An arginine on a helix of the target, a PepSY domain-containing protein from Oceanospirillales, offers a binder a positive charge, hydrogen-bond donors and a greasy stem in a single side chain. The binder here is an antibody Fv, with heavy (HC) and light (LC) chains each numbered sequentially. Every structure and every effect on binding described here comes from computational prediction, not from laboratory measurement.

Target sequence: MKALLLSALLTLSAFSGTAQAHGDHGMLDERGAMGLAARVVQKMTIRDYGFTAGQLDSSWQSISKDQVVLKESGPGFYVVEITKVGSEEKVYVKVLENGDISDVSKVYPF

Starting design: VH: QVQLVQSGAEVKKPGASVKVSCKASGYTFTSHYIHWVRQAPGQGLEWMGYIYPGDGITKYNEKFKGKATMTSDTSASTAYMELSSLRSDDTAVYYCARAGDDGLTLGYWGQGTTVTVSS VL: DIVMTQSPSTLSASVGDRVTITCKASQSVVGNLAWYQQKPGKAPKLLISDASTLQSGVPSRFSGSGSGTEFTLTISSLQPDDFATYFCQQYLWKPYTFGQGTKLEIK

Predicted starting complex, target first:
């Protein structure tokens, strides 16, 4: 059993707080995916969730809106690119429309 | 048993500097963020920035860049914030606070340090 | 900067009342919202994190709800100890801004 199976148990409710629990069948839009991606990266500085990027160092903890761009919009998913402050280093967050996080990687495409 | 103890009140003249200390105990100092928050008299709370003592990385509210300098001394389990070129509108209570595991929510607070700047 | 707007600014209520304080963000903060209680002369106390997560040692009469741009703090049965000022704070987008505060006065 691979560590990636444990990361697949992470849901929108684990990262968003409340959105998934309210019976809302709406899908994330681009801005929702960008916000969720930023929150996921913040949480990844505290622990390893089993994503490809592993645990991120503390330099990723503080994110401004100008660090976050939509990299790709595909059927049922978004890829959000987040750039480290003062660096060219990037992480990529694949966000499913239902709010689940498929993976986070320093390499794009996945 | 987490405790943050701040240095005592300060009265300063405009143009001076002040360095507020925040001594931490009851946990591993390098494992949690220390944030600084100010409260001017009769006003709300204002986030100033943080330091992660484990690596010394700081992030500032842009409003306080050039005014505040946040440092830490891991051997003394103490965080510091220095305010430079003090003005009367720097008069406030300055809090240090330790974040939780998320690095962002402030569950433990120092008692506050009153800095008064008067001509 | 994300502007956090609380309403009302001042609230007067009686012991036993249910009270609700609202916090509105100028842009979505997802679930990255905390509530703090501050009594005169004291440091703030964290009550709620992640919009709805009650902190250890906080009475169960406190609850939080909301996501995105609108959030509420509810005290289900007001007690004399609840006289304080309440602040919301967003911590998604730097700088991490507080609301202007709501002063709760007990009649």
């Amino acid at each position: 059993m691979k560590a990636l199976l444990l990361s697949a148990l992470l849901t929108l409710s684990a990262f968003s707080g409340t959105a998934q629990a309210h019976g809302d069948h709406g899908m994330l839009d681009e801005r929702g995916a960008m916000g969720l991606a930023a929150r996921v990266v913040q949480k990844m500085t505290i622990r390893d969730y089993g994503f490809t990027a592993g645990q991120l160092d503390s330099s990723w903890q503080s994110i401004s809106k100008d660090q976050v761009v939509l990299k790709e919009s595909g059927p049922g998913f978004y890829v959000v690119e987040i750039t480290k402050v003062g660096s060219e280093e990037k992480v990529y967050v694949k966000v499913l429309e239902n709010g689940d996080i498929s993976d986070v990687s320093k390499v794009y495409p996945f | 048993q987490v405790q943050l103890v701040q240095s005592g009140a300060e009265v300063k003249k405009p143009g001076a500097s002040v360095k507020v200390s925040c001594k931490a105990s009851g946990y591993t100092f390098t494992s949690h963020y220390i944030h600084w928050v100010r409260q001017a008299p009769g006003q709300g709370l204002e986030w100033m920035g943080y330091i992660y003592p484990g690596d010394g990385i700081t992030k500032y509210n842009e409003k306080f860049k050039g005014k505040a300098t946040m440092t830490s001394d891991t051997s003394a389990s103490t965080a510091y914030m220095e305010l430079s070129s003090l003005r009367s509108d720097d008069t406030a209570v300055y809090y240090c606070a330790r974040a939780g595991d998320d690095g962002l929510t402030l569950g433990y607070w120092g008692q506050g340090t009153t800095v008064t700047v008067s001509s | 900067d994300i502007v956090m707007t609380q309403s009302p600014s001042t609230l007067s209520a009686s012991v036993g009342d249910r009270v609700t304080i609202t916090c509105k963000a100028s842009q979505s903060v997802v679930g990255n919202l905390a509530w703090y209680q501050q009594k005169p002369g004291k440091a703030p106390k964290l009550l709620i994190s992640d919009a709805s997560t009650l902190q250890s040692g906080v009475p169960s009469r406190f609850s939080g709800s909301g996501s995105g741009t609108e959030f509420t703090l509810t005290i289900s049965s007001l007690q004399p100890d609840d006289f304080a000022t309440y602040f919301c704070q967003q911590y998604l987008w730097k700088p991490y801004t507080f609301g202007q505060g709501t002063k709760l006065e007990i009649k």

Residues marked HC or LC belong to the binder, and all other numbered residues to the target. The arginine is Arg39, which in the starting design forms a salt bridge with LC Asp50, hydrogen-bonds to LC Asn32 and rests against LC Leu92. Nearby, LC Trp93 spans the helix at Gly35 and Ala38 and the stretch from Ser64 to Val68, while the HC loops mainly cover Ser58 to Ser62. Each trial makes one edit to the working design, the best variant so far, and is judged against it.

The first trial changes LC Val30 to Asn, and the predicted consequence for complex formation is a loss. The valine, in CDR-L1, lies against Gly35, where the lack of a side chain leaves the helix surface open. A polar amide plausibly suits that patch less well, although the variant yields no reliable pose to confirm it. Valine stays.

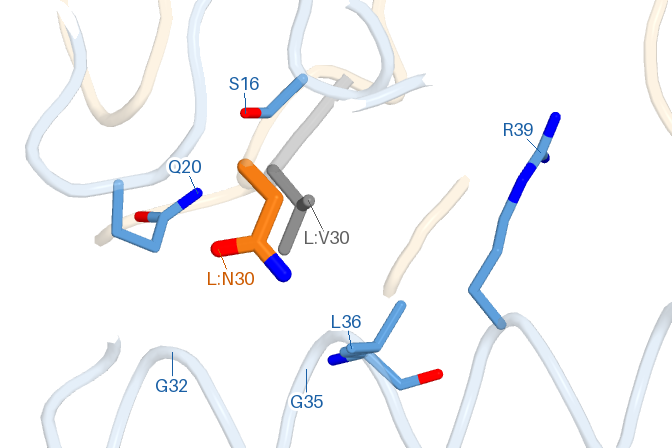
LC Val30 to Asn near Gly35, Leu36 and Arg39, with the old side chain in gray, the new one in orange and target residues in blue. Here and below, any dashes link polar atoms that lie close in one sampled model; the text goes by what most predictions agree on, which may be fewer bonds.

For the HC Leu104 to Ile variant, computed affinity falls steeply relative to the working design. This CDR-H3 leucine leans on Gln42 and Gln61, linking separate segments of the target. Isoleucine is equally large and similarly hydrophobic but branches next to the backbone, so shape is the likely difficulty. Its own contacts cannot be assigned with confidence.

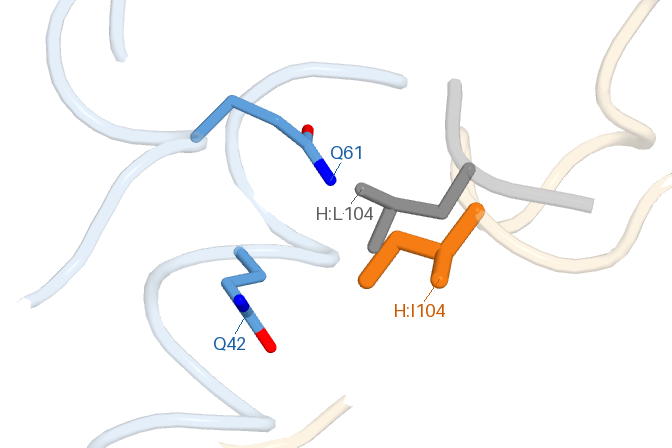
HC Leu104 to Ile, with Gln42 and Gln61 of the target.

Under the edit HC Asp55 to Phe, modelled affinity moves sharply downward. The aspartate, in CDR-H2, hydrogen-bonds to Ser58. A phenyl ring cannot replace that bond and adds bulk beside a small polar residue. Either change could be responsible, since the variant's placement on the target is uncertain.

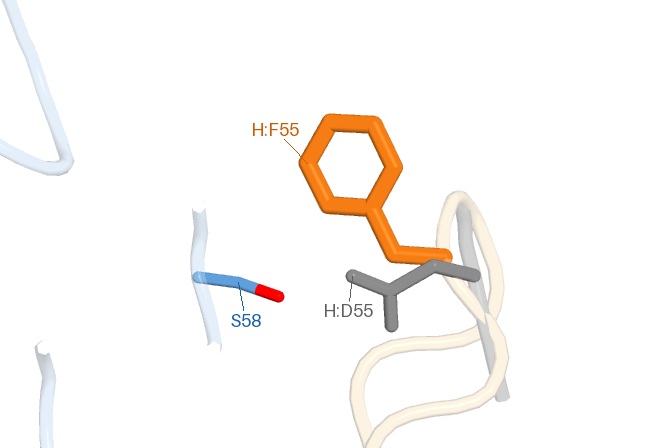
HC Asp55 to Phe beside Ser58, with the variant laid onto the earlier design's pose.

Taken on its own, HC Lys59 to His appears about neutral for predicted binding. The CDR-H2 lysine touches Ser62. Histidine keeps that contact, lies against Ser59 as well and hydrogen-bonds to its backbone. The added contacts bring no clear advantage, perhaps because a surface hydrogen bond only replaces one with water, and the working design keeps lysine.

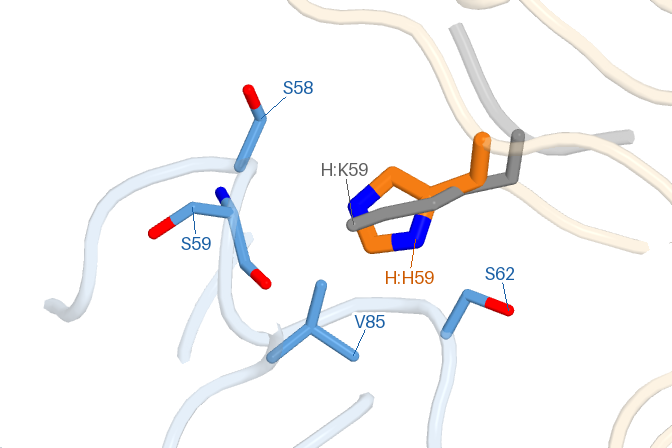
HC Lys59 to His, shown with Ser58, Ser59, Ser62 and Val85.

If LC Leu92 to Arg is tested, it is expected to come out far behind the working design. The leucine, in CDR-L3, covers the helix face formed by Gly35, Ala38 and Arg39. No dependable arrangement emerges for the variant, but a long cationic side chain would probably be hard to bury there, especially beside the positive charge of Arg39.

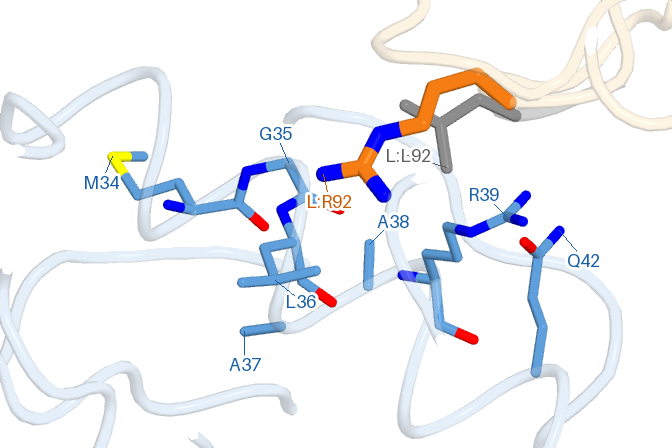
LC Leu92 to Arg, superimposed on the earlier design's pose, near Gly35, Ala38, Arg39 and Gln42.

The modelled complex suggests that HC Leu104 to Thr greatly loosens binding. Where leucine reaches Gln42 and Gln61, threonine leaves the binding geometry unresolved. It is shorter and more polar, and it shares isoleucine's branch next to the backbone. Together, the two edits suggest that this position depends on leucine's particular shape and reach.

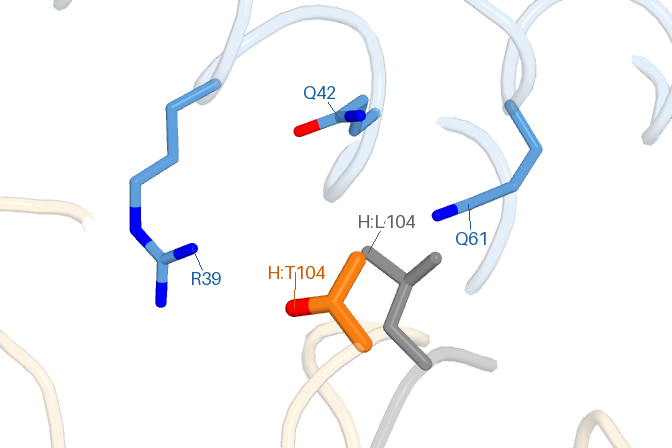
HC Leu104 to Thr, with Arg39, Gln42 and Gln61.

The next trial changes LC Lys94 to Leu, and the predicted consequence for complex formation is a large gain. The CDR-L3 lysine holds Ile63 only through a hydrogen bond between the backbones. Leucine preserves that bond and adds packing against Ser62 and Ile63, while neighbouring LC Trp93 gains Met34 and Ile63. A compact nonpolar side chain probably seats the loop more closely and may shelter the backbone bond from water. The edit enters the working design.

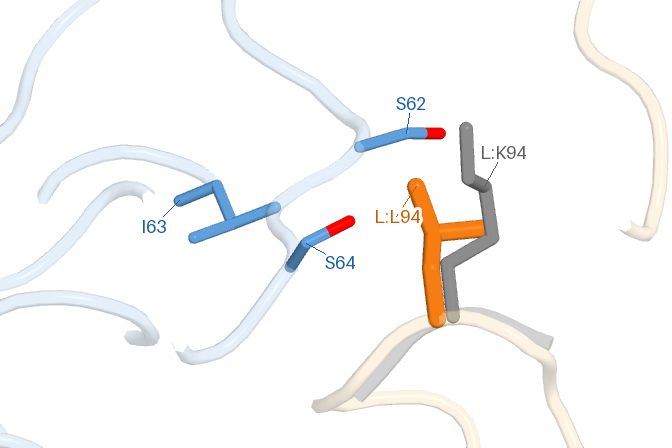
LC Lys94 to Leu alongside Ser62, Ile63 and Ser64.

For the HC Leu106 to Phe variant, computed affinity rises. Neither side chain at this CDR-H3 position makes lasting contact with the target, so the effect is presumably indirect. Elsewhere, HC Tyr33 gains packing on Ser59 and a hydrogen bond to its backbone, and HC Leu104 settles against Gln42. The larger ring may brace the binding loops from within the antibody. Phenylalanine is carried forward.

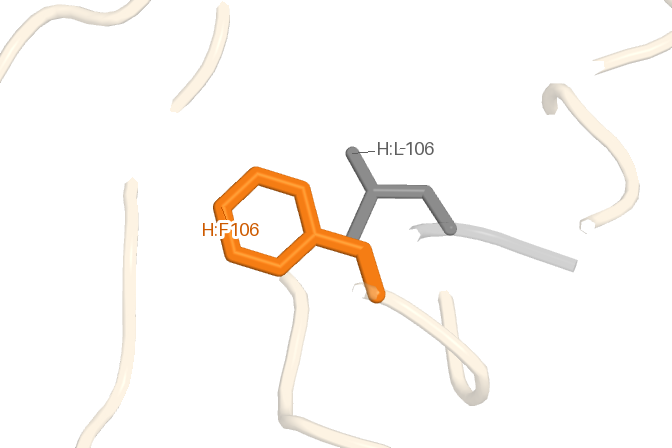
HC Leu106 to Phe, with no target residue close enough to be drawn.

Under the edit HC Tyr33 to Leu, modelled affinity moves upward. The CDR-H1 tyrosine lies across Ser59, Gln61 and Ser62 and bonds to the Ser59 backbone, whereas leucine simply rests on Ser58. LC Leu92 takes up contact with Gly35 as LC Val30 leaves it, and hydrogen bonds from HC Tyr52 to Ser58 and from the HC Gly103 backbone to Gln61 disappear. These contacts do not explain the gain, though a smaller side chain may let the surfaces fit more comfortably. Leucine joins the working design.

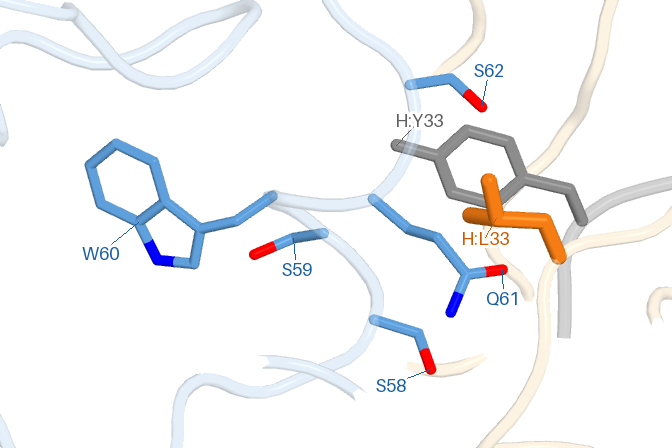
HC Tyr33 to Leu, facing the target segment from Ser58 to Ser62.

Taken on its own, HC Leu33 to Asp appears to disfavor predicted binding strongly. In place of leucine's packing on Ser58, aspartate only grazes Ser58 and Ser62. HC Tyr52 also parts from Ser58, HC Leu104 loses Lys43, and LC Leu92 trades Gly35 for Ala38. The likely cost is a carboxylate partly withdrawn from water without a good partner. Leucine remains.

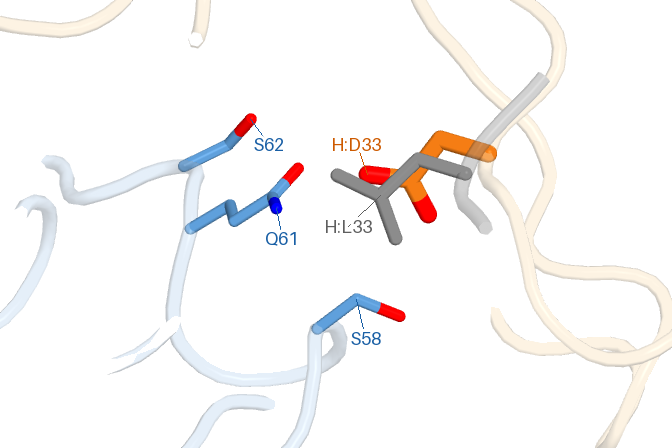
HC Leu33 to Asp, with Ser58, Gln61 and Ser62.

If HC Asp102 to Met is tested, it is expected to come out roughly level with the working design. The CDR-H3 aspartate by now only brushes Ile46 and Arg47, while methionine lies against Arg47. Better packing may be offset by the loss of a negative charge near that arginine. The edit is not adopted.

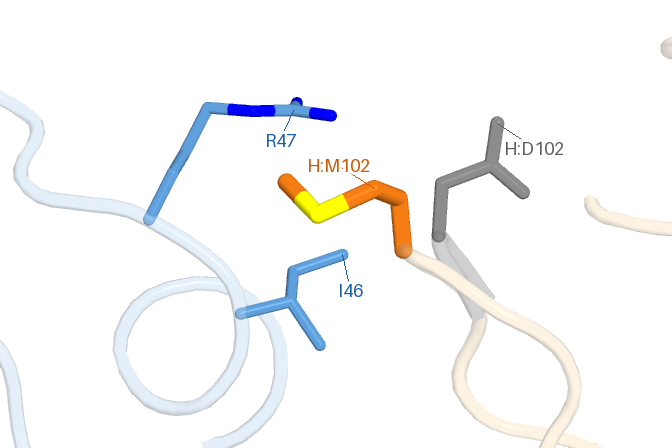
HC Asp102 to Met beside Ile46 and Arg47.

The modelled complex suggests that LC Trp93 to Gln loosens binding severely. The indole contacts Met34 and Ala38 on one side and Ile63, Ser64, Lys65 and Val68 on the other, and glutamine retains only Lys65. Although LC Val30 regains Gly35, LC Gln27 loses its hydrogen bond to Lys65, HC Tyr52 leaves Ser58 and HC Ile57 leaves Val85. A narrow, polar side chain seems unable to fill this broad, largely nonpolar hollow.

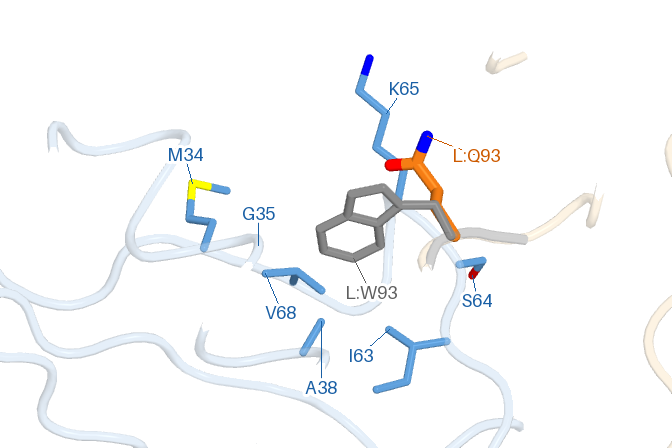
LC Trp93 to Gln among Met34, Ala38, Ile63, Ser64, Lys65 and Val68.

The next trial changes LC Leu94 to Phe, and the predicted consequence for complex formation is a large loss. The backbone bond to Ile63 and the contact with Ser64 survive, but the packing against Ser62 and Ile63 does not. HC Lys59 finds hydrogen bonds to Gln67 and the Ser62 backbone, while HC Ser31 and HC Tyr52 let go of Ser58, the tyrosine of Ser59 too. With both lysine and phenylalanine behind leucine, the position seems to require moderate size as well as nonpolar character.

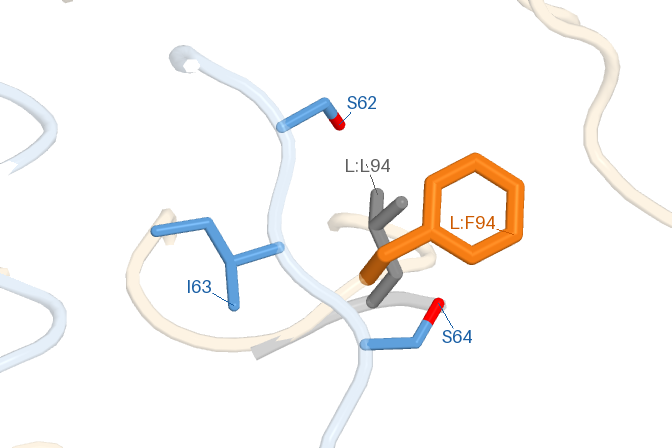
LC Leu94 to Phe, shown with Ser62, Ile63 and Ser64.

For the HC Leu33 to Arg variant, computed affinity falls far below that of the working design. Arginine exchanges packing on Ser58 for a hydrogen bond to its backbone. HC Ser31 loses its own bond to Ser58, and HC Tyr52 lifts from Ser58 and Ser59, although LC Val30 gains Gly35 and LC Leu92 gains Ala38. Leucine thus outranks tyrosine and charges of either sign, which suggests that a modest nonpolar fit matters more here than hydrogen bonding.

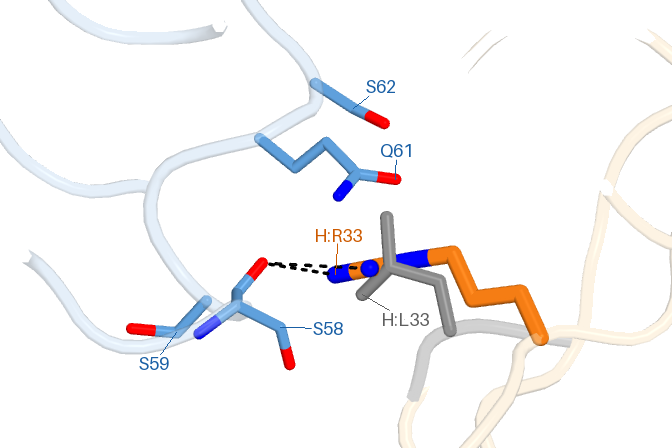
HC Leu33 to Arg near Ser58, Ser59, Gln61 and Ser62.

Under the edit LC Gly31 to Tyr, modelled affinity hardly moves. The CDR-L1 glycine scarcely reaches Arg39, whereas tyrosine lies against it. Aromatic rings often pair well with arginine, but this one is already engaged by other LC residues and may have little more to offer. Glycine is retained.

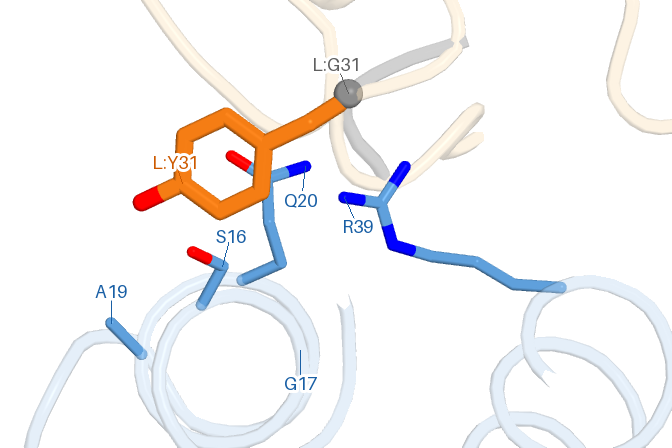
LC Gly31 to Tyr, with Arg39 and nearby Ser16, Gly17, Ala19 and Gln20.

Taken on its own, HC Ser31 to Gln appears to leave predicted binding about the same. Both residues hydrogen-bond to Ser58 through the CDR-H1 backbone, which probably explains why exchanging the side chain matters so little. Serine stays.

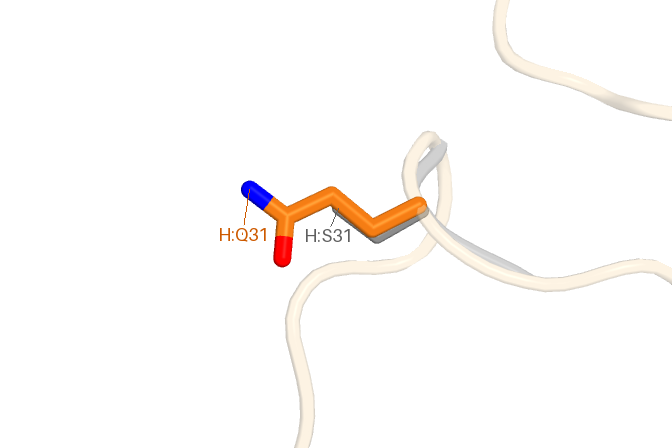
HC Ser31 to Gln, with no target residue near enough to appear.

The best design overall carries LC Lys94 to Leu, HC Leu106 to Phe and HC Tyr33 to Leu. It is predicted to bind far better than the starting design, and its interface is modelled with confidence.

Final design: VH: QVQLVQSGAEVKKPGASVKVSCKASGYTFTSHLIHWVRQAPGQGLEWMGYIYPGDGITKYNEKFKGKATMTSDTSASTAYMELSSLRSDDTAVYYCARAGDDGLTFGYWGQGTTVTVSS VL: DIVMTQSPSTLSASVGDRVTITCKASQSVVGNLAWYQQKPGKAPKLLISDASTLQSGVPSRFSGSGSGTEFTLTISSLQPDDFATYFCQQYLWLPYTFGQGTKLEIK

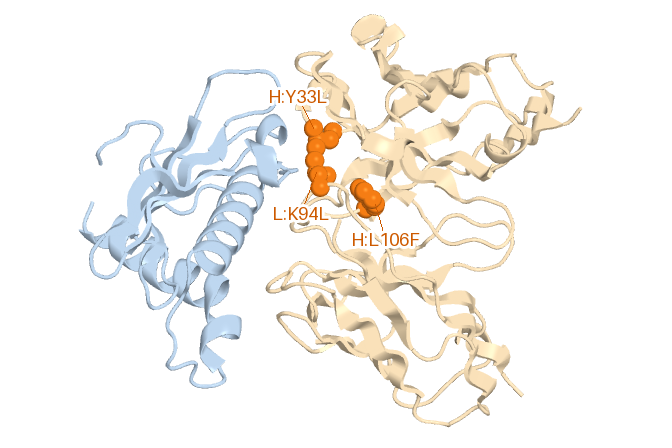
The whole final complex, with the target in pale blue, the binder in pale orange and the side chains that differ from the start as orange spheres.

The predictions favor a binder built around a closely fitted hydrophobic run in CDR-L3: LC Leu92 on the helix at Gly35 and Arg39, the broad ring of LC Trp93 between Met34, Ala38 and Val68, and LC Leu94 along Ser62 to Ser64, its backbone bonded to Ile63. In the HC, they favor leucine at position 104 against Gln42 and Gln61, leucine at 33 against Ser58, and phenylalanine at 106, away from direct contact. Polar partners surround this core, with LC Asp50 pairing with Arg39 and Lys43, and LC Asn32 bonding to Arg39 and Gln42, though no trial tests these positions. LC Val30 and HC Asp55 are each preferred to the one alternative tried.

The predictions argue against charge at HC 33, arginine at LC 92, a polar amide at LC 30 or 93, branching next to the backbone at HC 104, and a phenyl ring at LC 94 or HC 55. Positions HC 31, 59 and 102 and LC 31 tolerate the edits tried without clear benefit, even where contacts are added. On this target, predicted binding appears to depend more on the fit of a few nonpolar side chains than on extra contacts around them.